Biochemist: A tryptophan on a helix near the target's C-terminus stands out at this site. The target is an Arf-GAP domain-containing protein from Pentapetalae: MAASRRLRDLQSQAANKICVDCAQKNPQWASVSYGVFMCLECSGKHRGLGVHISFVRSVTLDSWSEIQIKKMEAGGNDKLNSFLSQYGIPKETDKFSLYQTWSKIL

The starting design is a 75-residue helical minibinder: GEEEEAKRPILVAALIIYRARTNLGTGDKDLEVLKKGLELLEKAKKSASPKMREIAEELMEELRELIEEVEEEQQ

Modelled complex:
Amino acid sequence: MAASRRLRDLQSQAANKICVDCAQKNPQWASVSYGVFMCLECSGKHRGLGVHISFVRSVTLDSWSEIQIKKMEAGGNDKLNSFLSQYGIPKETDKFSLYQTWSKIL
Amino acid sequence: GEEEEAKRPILVAALIIYRARTNLGTGDKDLEVLKKGLELLEKAKKSASPKMREIAEELMEELRELIEEVEEEQQ
């Protein structure tokens, strides 16, 4: 399937082979909201935030729309981390507490 | 402390900007969320160190540009 191939191509990129939020290898979950790949444990934390903060999908178990695939193609684990580093936010920063803060404000 | 408290709203605003800027969100560009980001940064500047204030002002400028773009897209 075209969506499945596009996701596999994204997963093969070096930055996407490590969970965006921890050190787990070969993440099989994603947040469409940020275009990033994450491990099962981190995906559970993101689901707890609500879909309006982080929209979680399984690379292997869920159906993917063209829009969702385009969001992943526009993102990337390195892209988010590089953006945050511009403002002095290290890669290892606990982004989960930031997401929780955001959900409380909204 | 005081600097840690100022960092939190700055980091939230950075994530708001990232999500809006990366073509991820024709629907994720929520004008109310962007305007809330400005409010958070204005408040954070009151207690921020000079370094953190500079970052906050930079992010506010980014948010103002985003708000303008979204308002134009909605016309």
């Amino acid at each position: 399937m075209a969506a499945s191939r596009r996701l596999r191509d994204l997963q093969s990129q070096a930055a996407n082979k490590i969970c965006v939020d921890c050190a787990q290898k070969n993440p099989q979950w994603a947040s469409v909201s940020y275009g990033v790949f994450m491990c099962l444990e981190c995906s559970g934390k993101h689901r707890g935030l609500g879909v309006h903060i982080s929209f979680v999908r399984s690379v292997t178990l869920d159906s993917w729309s063209e829009i969702q695939i385009k969001k992943m193609e526009a993102g990337g684990n390195d892209k988010l981390n590089s953006f945050l580093s511009q403002y002095g936010i290290p890669k290892e920063t606990d982004k989960f507490s930031l997401y929780q803060t955001w959900s409380k404000i909204l | 402390g005081e600097e840690e408290e100022a960092k939190r709203p700055i980091l939230v605003a950075a994530l708001i900007i990232y999500r809006a800027r990366t073509n991820l969100g024709t629907g994720d560009k929520d004008l109310e969320v962007l305007k809330k980001g400005l409010e958070l940064l204005e408040k954070a500047k009151k207690s921020a160190s000079p370094k953190m204030r500079e970052i906050a002002e930079e992010l506010m400028e980014e948010l103002r540009e985003l708000i303008e773009e979204v308002e134009e897209e909605q016309q």

Structural biologist: That tryptophan is the target's Trp102. All the structures and binding outcomes here are computed, not measured. Each design is compared with the template, the best so far.

Biochemist: In the binder's first helix, Thr22 grazes the target's Lys79, while Lys43 in the second makes no lasting contact. Is Thr22→Val/Lys43→Glu an upgrade?

Structural biologist: Yes, a predicted upgrade, and it becomes the template. Val22 rests against the target's Tyr34 and Lys71, while Glu43 stays clear. Replacing a hydroxyl with a methyl probably suits that ring and lysine stem, though neither mutation is isolated.

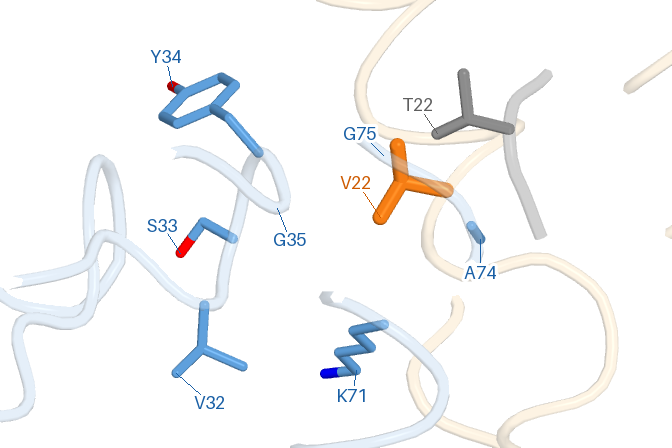
Thr22→Val near the target's Tyr34 and Lys71, with the old side chain gray, the new one orange and target residues blue. In every panel, a dashed line is a polar contact in that particular model; the text follows the consensus of the predictions, so the two can differ.

Biochemist: Binder Arg19 lies against the target's Ser33, Tyr34 and Trp102 and hydrogen-bonds to the backbone of its His52 and Ile53. Asp28, in a binder loop, forms a salt bridge with target Lys71. Would Arg19→Met/Asp28→Asn lose grip?

Structural biologist: Yes, its predicted grip loosens. Met19 keeps only Ser33 and Trp102, and neutral Asn28 just brushes Lys71. Losing the hydrogen bonds, the salt bridge or both could explain it.

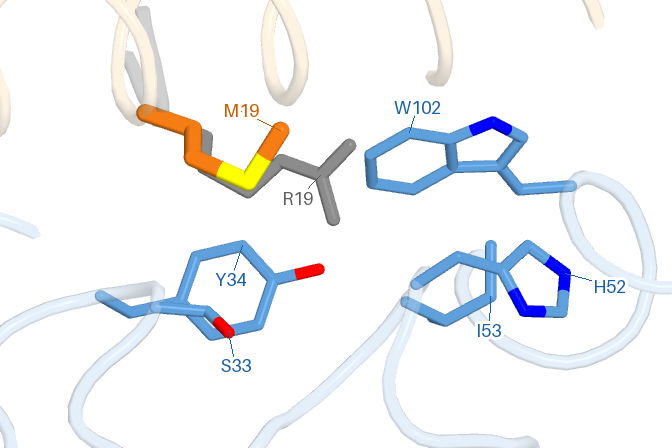
Arg19→Met beside the target's Ser33, His52, Ile53 and Trp102.

Biochemist: Binder Leu15 sits among the target's Leu84, Leu98, Tyr99 and Trp102. If I drop Leu15→Phe/Arg19→Lys from the panel, do I miss a better binder?

Structural biologist: No, drop it; predicted binding declines. Phe15 additionally reaches target Leu80 and Lys95, but Lys19 loses the bond to Ile53. Lysine may not bridge the backbone as arginine's broad head does, or the ring may crowd its pocket.

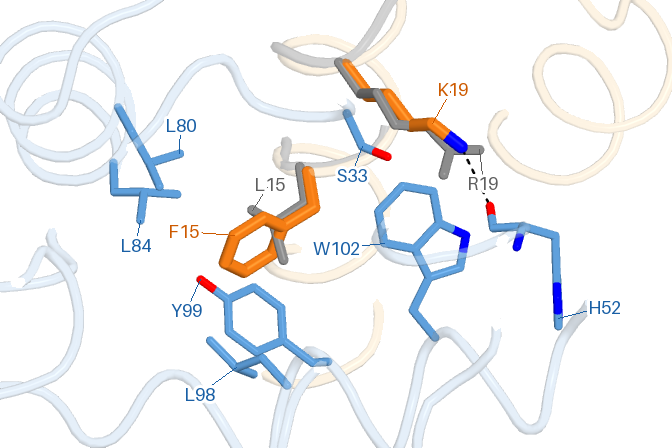
Leu15→Phe/Arg19→Lys with the target's His52, Leu80, Leu98 and Trp102.

Biochemist: Binder Tyr18 touches the target's Tyr34, Lys79, Leu80 and Phe83, and hydrogen-bonds to Tyr34's backbone. Binder Leu41 is off the interface. Does Tyr18→Trp/Leu41→Ala retain less affinity?

Structural biologist: No, predicted affinity is about the same, so the template stays. Trp18 keeps those contacts and adds target Gly75; Ala41 makes none. Another aromatic hydrogen-bond donor apparently does the same job.

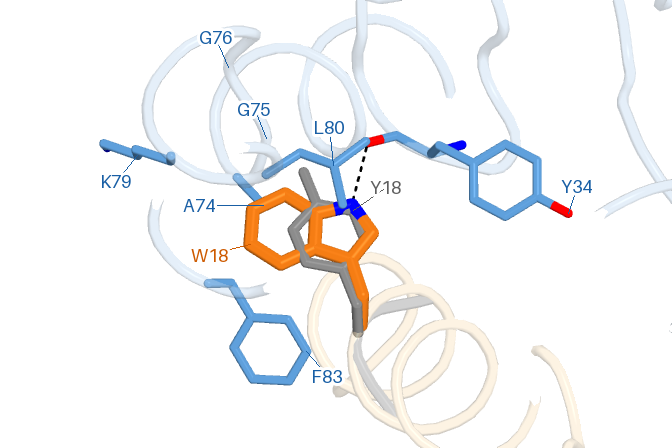
Tyr18→Trp among the target's Tyr34, Gly75, Leu80 and Phe83.

Biochemist: Binder Val12 meets target Thr101 and Trp102, and Thr26 in the binder's loop meets target Lys71. What would you expect Val12→Ile/Thr26→Ala to do to binding?

Structural biologist: Probably weaken it. Ile12 finds no new partners, and Ala26 only skims target Ile67, Lys70 and Lys71. Binder Arg8 also loses a hydrogen bond to target Ser97. Alanine may be too small to seat the loop.

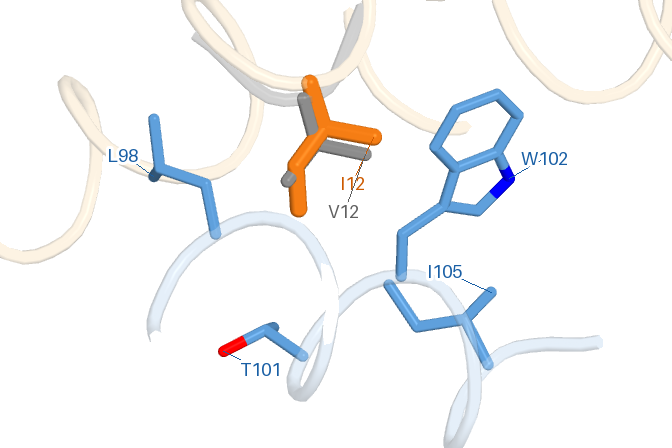
Val12→Ile against the target's Thr101 and Trp102.

Biochemist: Binder Leu11 leans on target Ile89 and Leu98, a turn from Leu15 in its hydrophobic pocket. Is Leu11→Gln/Leu15→Ile an upgrade?

Structural biologist: Yes, a predicted upgrade, and the new template. Gln11 keeps both contacts and hydrogen-bonds to the backbone of target Gly88. Ile15 keeps Leu84, Leu98 and Tyr99 but leaves Trp102, and binder Ile10 now meets target Tyr87. Glutamine plausibly offers both a stem for packing and a polar tip, though Ile15 may contribute too.

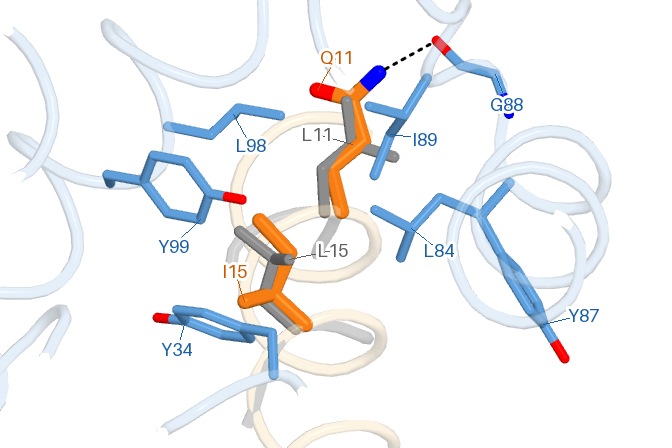
Leu11→Gln/Leu15→Ile near the target's Leu84, Gly88, Ile89 and Leu98.

Biochemist: Binder Tyr18 and Arg19 both bond to the target's backbone. Would Tyr18→Trp/Arg19→Gln lose grip?

Structural biologist: Yes, its modelled grip loosens. Trp18 keeps its hydrogen bond, but Gln19 loses Ser33 and the bonds to His52 and Ile53. Since tryptophan seemed tolerated earlier, I suspect the shorter, uncharged glutamine.

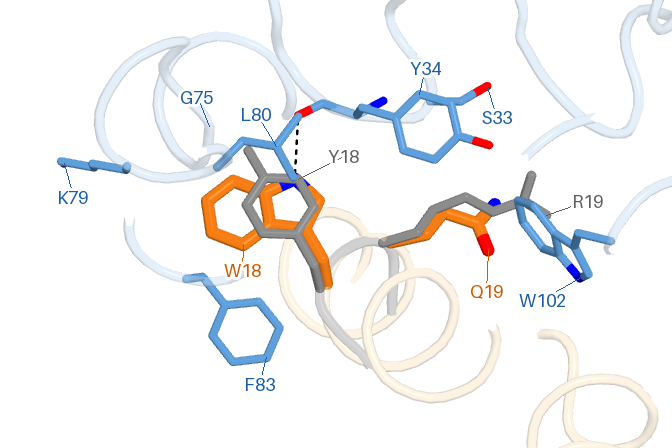
Tyr18→Trp/Arg19→Gln with the target's Ser33, Tyr34, Phe83 and Trp102.

Biochemist: Binder Thr26 now touches target Ile67 and Lys71, while Met52 in the binder's third helix has no stable contact. Would dropping Thr26→Ala/Met52→Leu mean missing a better binder?

Structural biologist: No, computed binding declines. Ala26 trades Ile67 for Lys70, Leu52 stays clear, and binder Ile10 leaves Tyr87. Threonine's branch may fit the target's helix better.

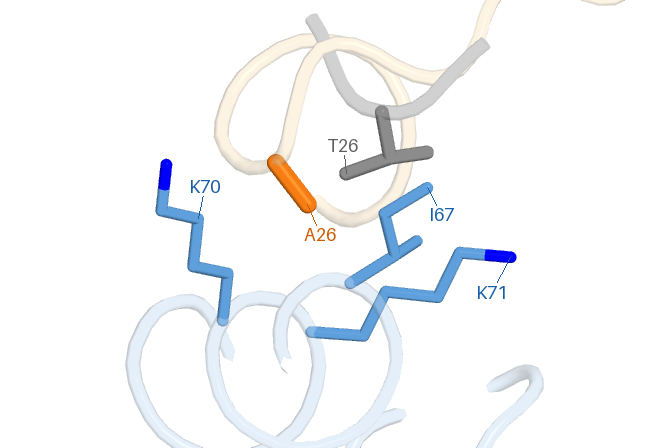
Thr26→Ala beside the target's Ile67, Lys70 and Lys71.

Biochemist: Binder Gln11 and Tyr18 bond to the backbone at target Gly88 and Tyr34. Does Gln11→Leu/Tyr18→Phe retain less affinity?

Structural biologist: Yes, less in the prediction. Both replacements keep their packing partners but lose the hydrogen bonds, suggesting that one or both polar tips matter.

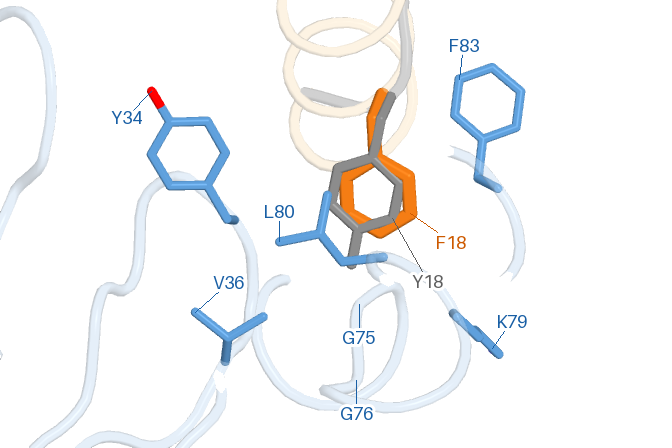
Tyr18→Phe among the target's Tyr34, Lys79, Leu80 and Phe83.

Biochemist: Binder Val22 sits on target Tyr34 and Lys71, and Asp28 pairs with that lysine. What would you expect from Val22→Asp/Asp28→Tyr?

Structural biologist: Much weaker predicted binding. Asp22 makes no lasting contact, Tyr28 turns to Trp102 with the salt bridge gone, and binder Tyr18 loses its hydrogen bond. A carboxylate probably suits valine's greasy seat poorly.

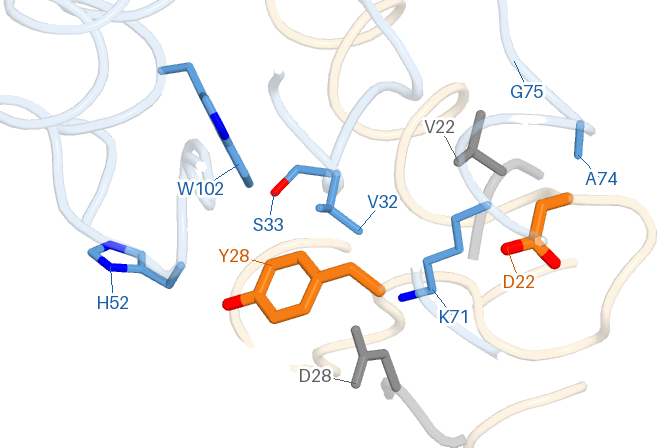
Val22→Asp/Asp28→Tyr with the target's Ser33, Lys71 and Trp102.

Biochemist: Binder Tyr18 and Arg19 flank target Tyr34, each bonded to target backbone. Is Tyr18→Trp/Arg19→Met an upgrade?

Structural biologist: No, a predicted downgrade. Trp18 again keeps its bond. Met19 retains all of arginine's packing partners but cannot donate to His52 or Ile53, so packing alone seems insufficient there.

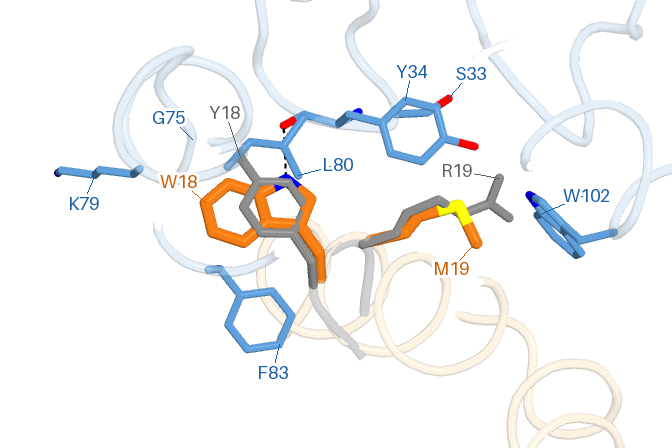
Tyr18→Trp/Arg19→Met near the target's Ser33, Tyr34, Phe83 and Trp102.

Biochemist: Binder Gln11 bonds to target Gly88, and Ile55, in the binder's third helix, touches target Tyr87. Would Gln11→Leu/Ile55→Val lose grip?

Structural biologist: Yes, the expected grip loosens. Both new residues touch Tyr87, but binder Ile10 leaves it and the Gly88 bond disappears. That bond is a likely factor, since both designs restoring leucine lose it.

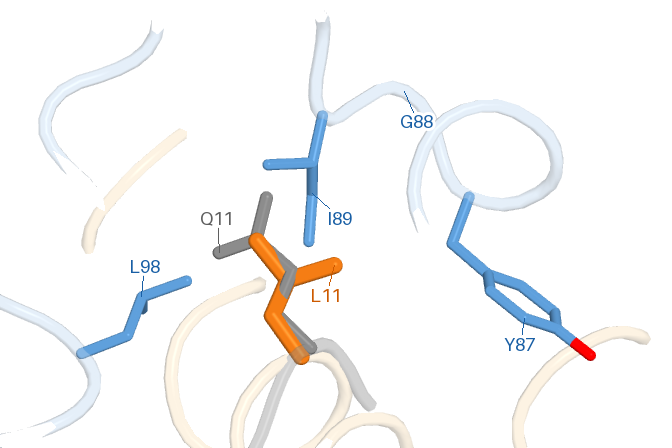
Gln11→Leu beside the target's Tyr87, Gly88, Ile89 and Leu98.

Biochemist: Binder Ala14 touches target Tyr87, and Tyr18 spans Tyr34 to Phe83. Would dropping Ala14→Ile/Tyr18→Pro mean missing a better binder?

Structural biologist: No, predicted binding falls sharply. Ile14 adds target Phe83 and Ile89, but Pro18 keeps only Leu80 and Phe83. Its hydrogen bond is gone, as are binder Arg8's to Thr101 and Gln11's to Gly88. Proline probably distorts the main binding helix.

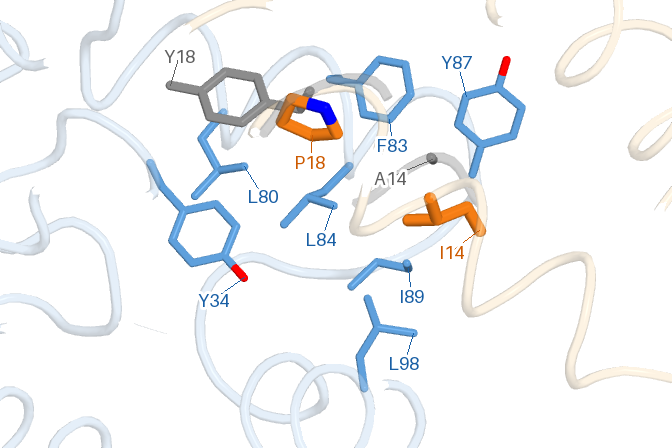
Ala14→Ile/Tyr18→Pro among the target's Tyr34, Leu80, Phe83 and Tyr87.

Biochemist: Binder Ile10 touches target Tyr87, and Val33 in the binder's second helix touches target Trp102 and Leu106. Does Ile10→Leu/Val33→Ile retain less affinity?

Structural biologist: Yes, it is predicted to retain less. Leu10 loses Tyr87, Ile33 keeps the same partners, and binder Arg19 leaves target Ser33. Side-chain shape may matter even in such conservative swaps.

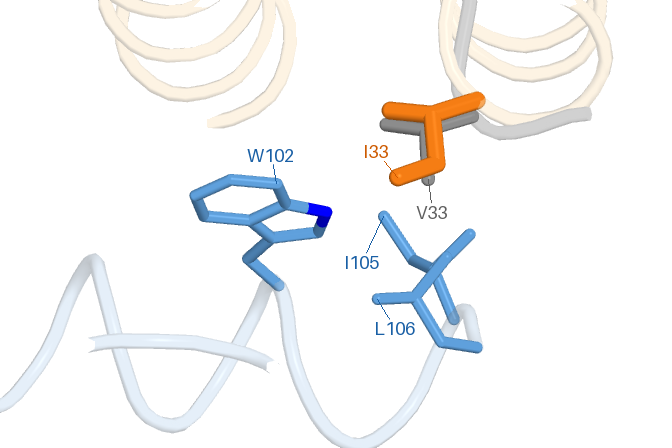
Val33→Ile against the target's Trp102, Ile105 and Leu106.

Biochemist: Binder Arg8 lies on target Leu98 and Thr101, hydrogen-bonding to Thr101 and Ser97's backbone. Val22 sits on Tyr34 and Lys71. What would Arg8→Asn/Val22→Phe do to binding?

Structural biologist: Probably weaken it. Asn8 loses both bonds and hardly reaches the target. Phe22 spreads onto target Ser33, Gly35, Ala74 and Gly75, but binder Tyr18 loses Tyr34, perhaps displaced by the new ring.

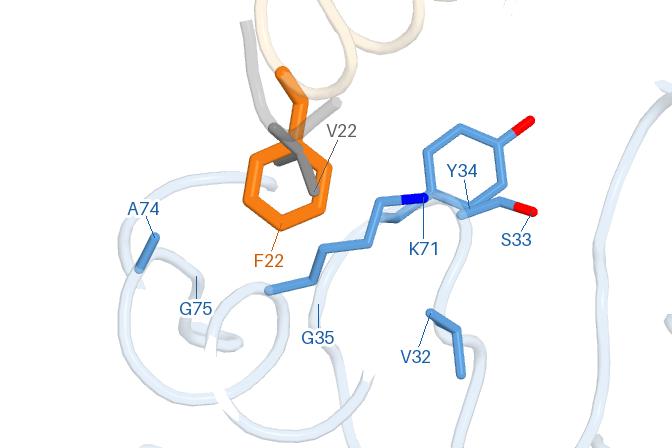
Val22→Phe among the target's Tyr34, Lys71, Ala74 and Gly75.

Biochemist: In the binder's loop, Gly25 has no regular target contact, and Asp28 pairs with target Lys71. Is Gly25→Ala/Asp28→Asn an upgrade?

Structural biologist: No, a large predicted downgrade. Ala25 grazes target Ala74, and Asn28 loses the salt bridge. Beyond the missing charge, the loop may need backbone angles that glycine adopts more easily.

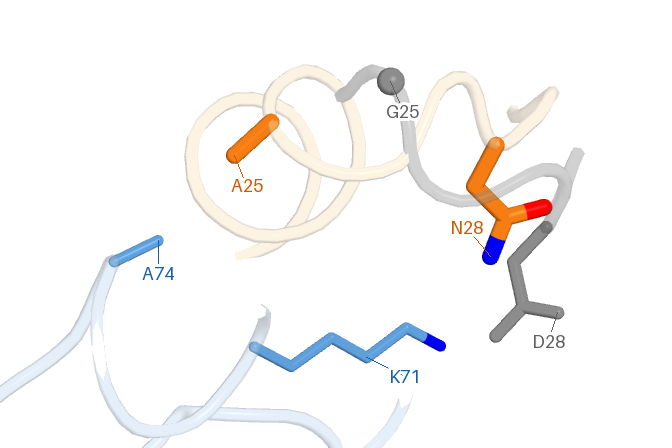
Gly25→Ala/Asp28→Asn near the target's Lys71 and Ala74.

Biochemist: Binder Gln11 bonds to target Gly88, and Thr26 touches Ile67 and Lys71. Would Gln11→Arg/Thr26→Ala lose grip?

Structural biologist: Yes, its predicted grip loosens. Arg11 preserves glutamine's contacts, while Ala26 again trades Ile67 for Lys70 and binder Ile10 leaves Tyr87. Every design with Ala26 declines, which points to that mutation without clearing arginine.

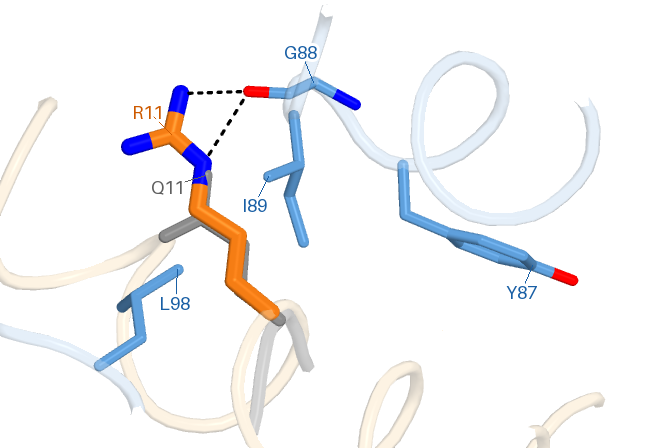
Gln11→Arg beside the target's Gly88, Ile89 and Leu98.

Biochemist: Which design is best overall?

Structural biologist: The one carrying Leu11→Gln/Leu15→Ile/Thr22→Val/Lys43→Glu. It is predicted to bind far better than the start, with a confidently modelled interface: GEEEEAKRPIQVAAIIIYRARVNLGTGDKDLEVLKKGLELLEEAKKSASPKMREIAEELMEELRELIEEVEEEQQ

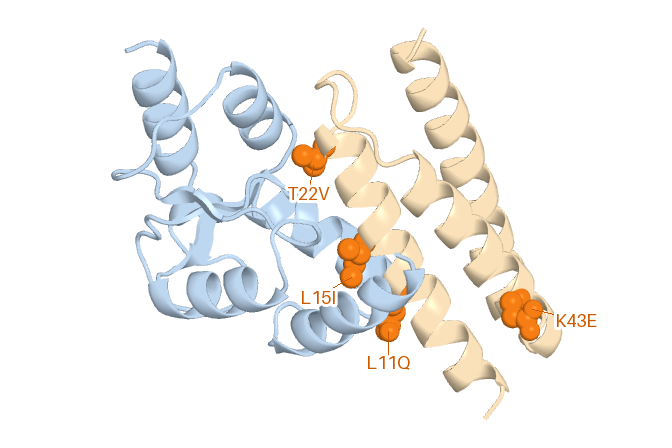
The final complex, with the target pale blue, the binder pale orange and side chains that differ from the start as orange spheres.

Biochemist: So what does this target want from a binder?

Structural biologist: The predictions favor an unbroken first helix combining compact hydrophobic side chains with hydrogen-bond donors. Binder Ile15 sits among target Leu84, Leu98 and Tyr99, Val12 against Trp102, Ile10 against Tyr87, and Val22 against Tyr34 and Lys71. The donors reach target backbone: Arg8 to Ser97, Gln11 to Gly88, Tyr18 to Tyr34, and Arg19 to His52 and Ile53. Tryptophan looks tolerable at binder position 18. In the binder's loop, the predictions favor keeping Gly25, Thr26 and an acidic residue at 28 facing target Lys71.

They disfavor replacing Arg19, removing those donors or the salt bridge, proline in the helix, and aspartate or a bulky ring at position 22. Because the mutations come in pairs, each single-position preference remains an inference.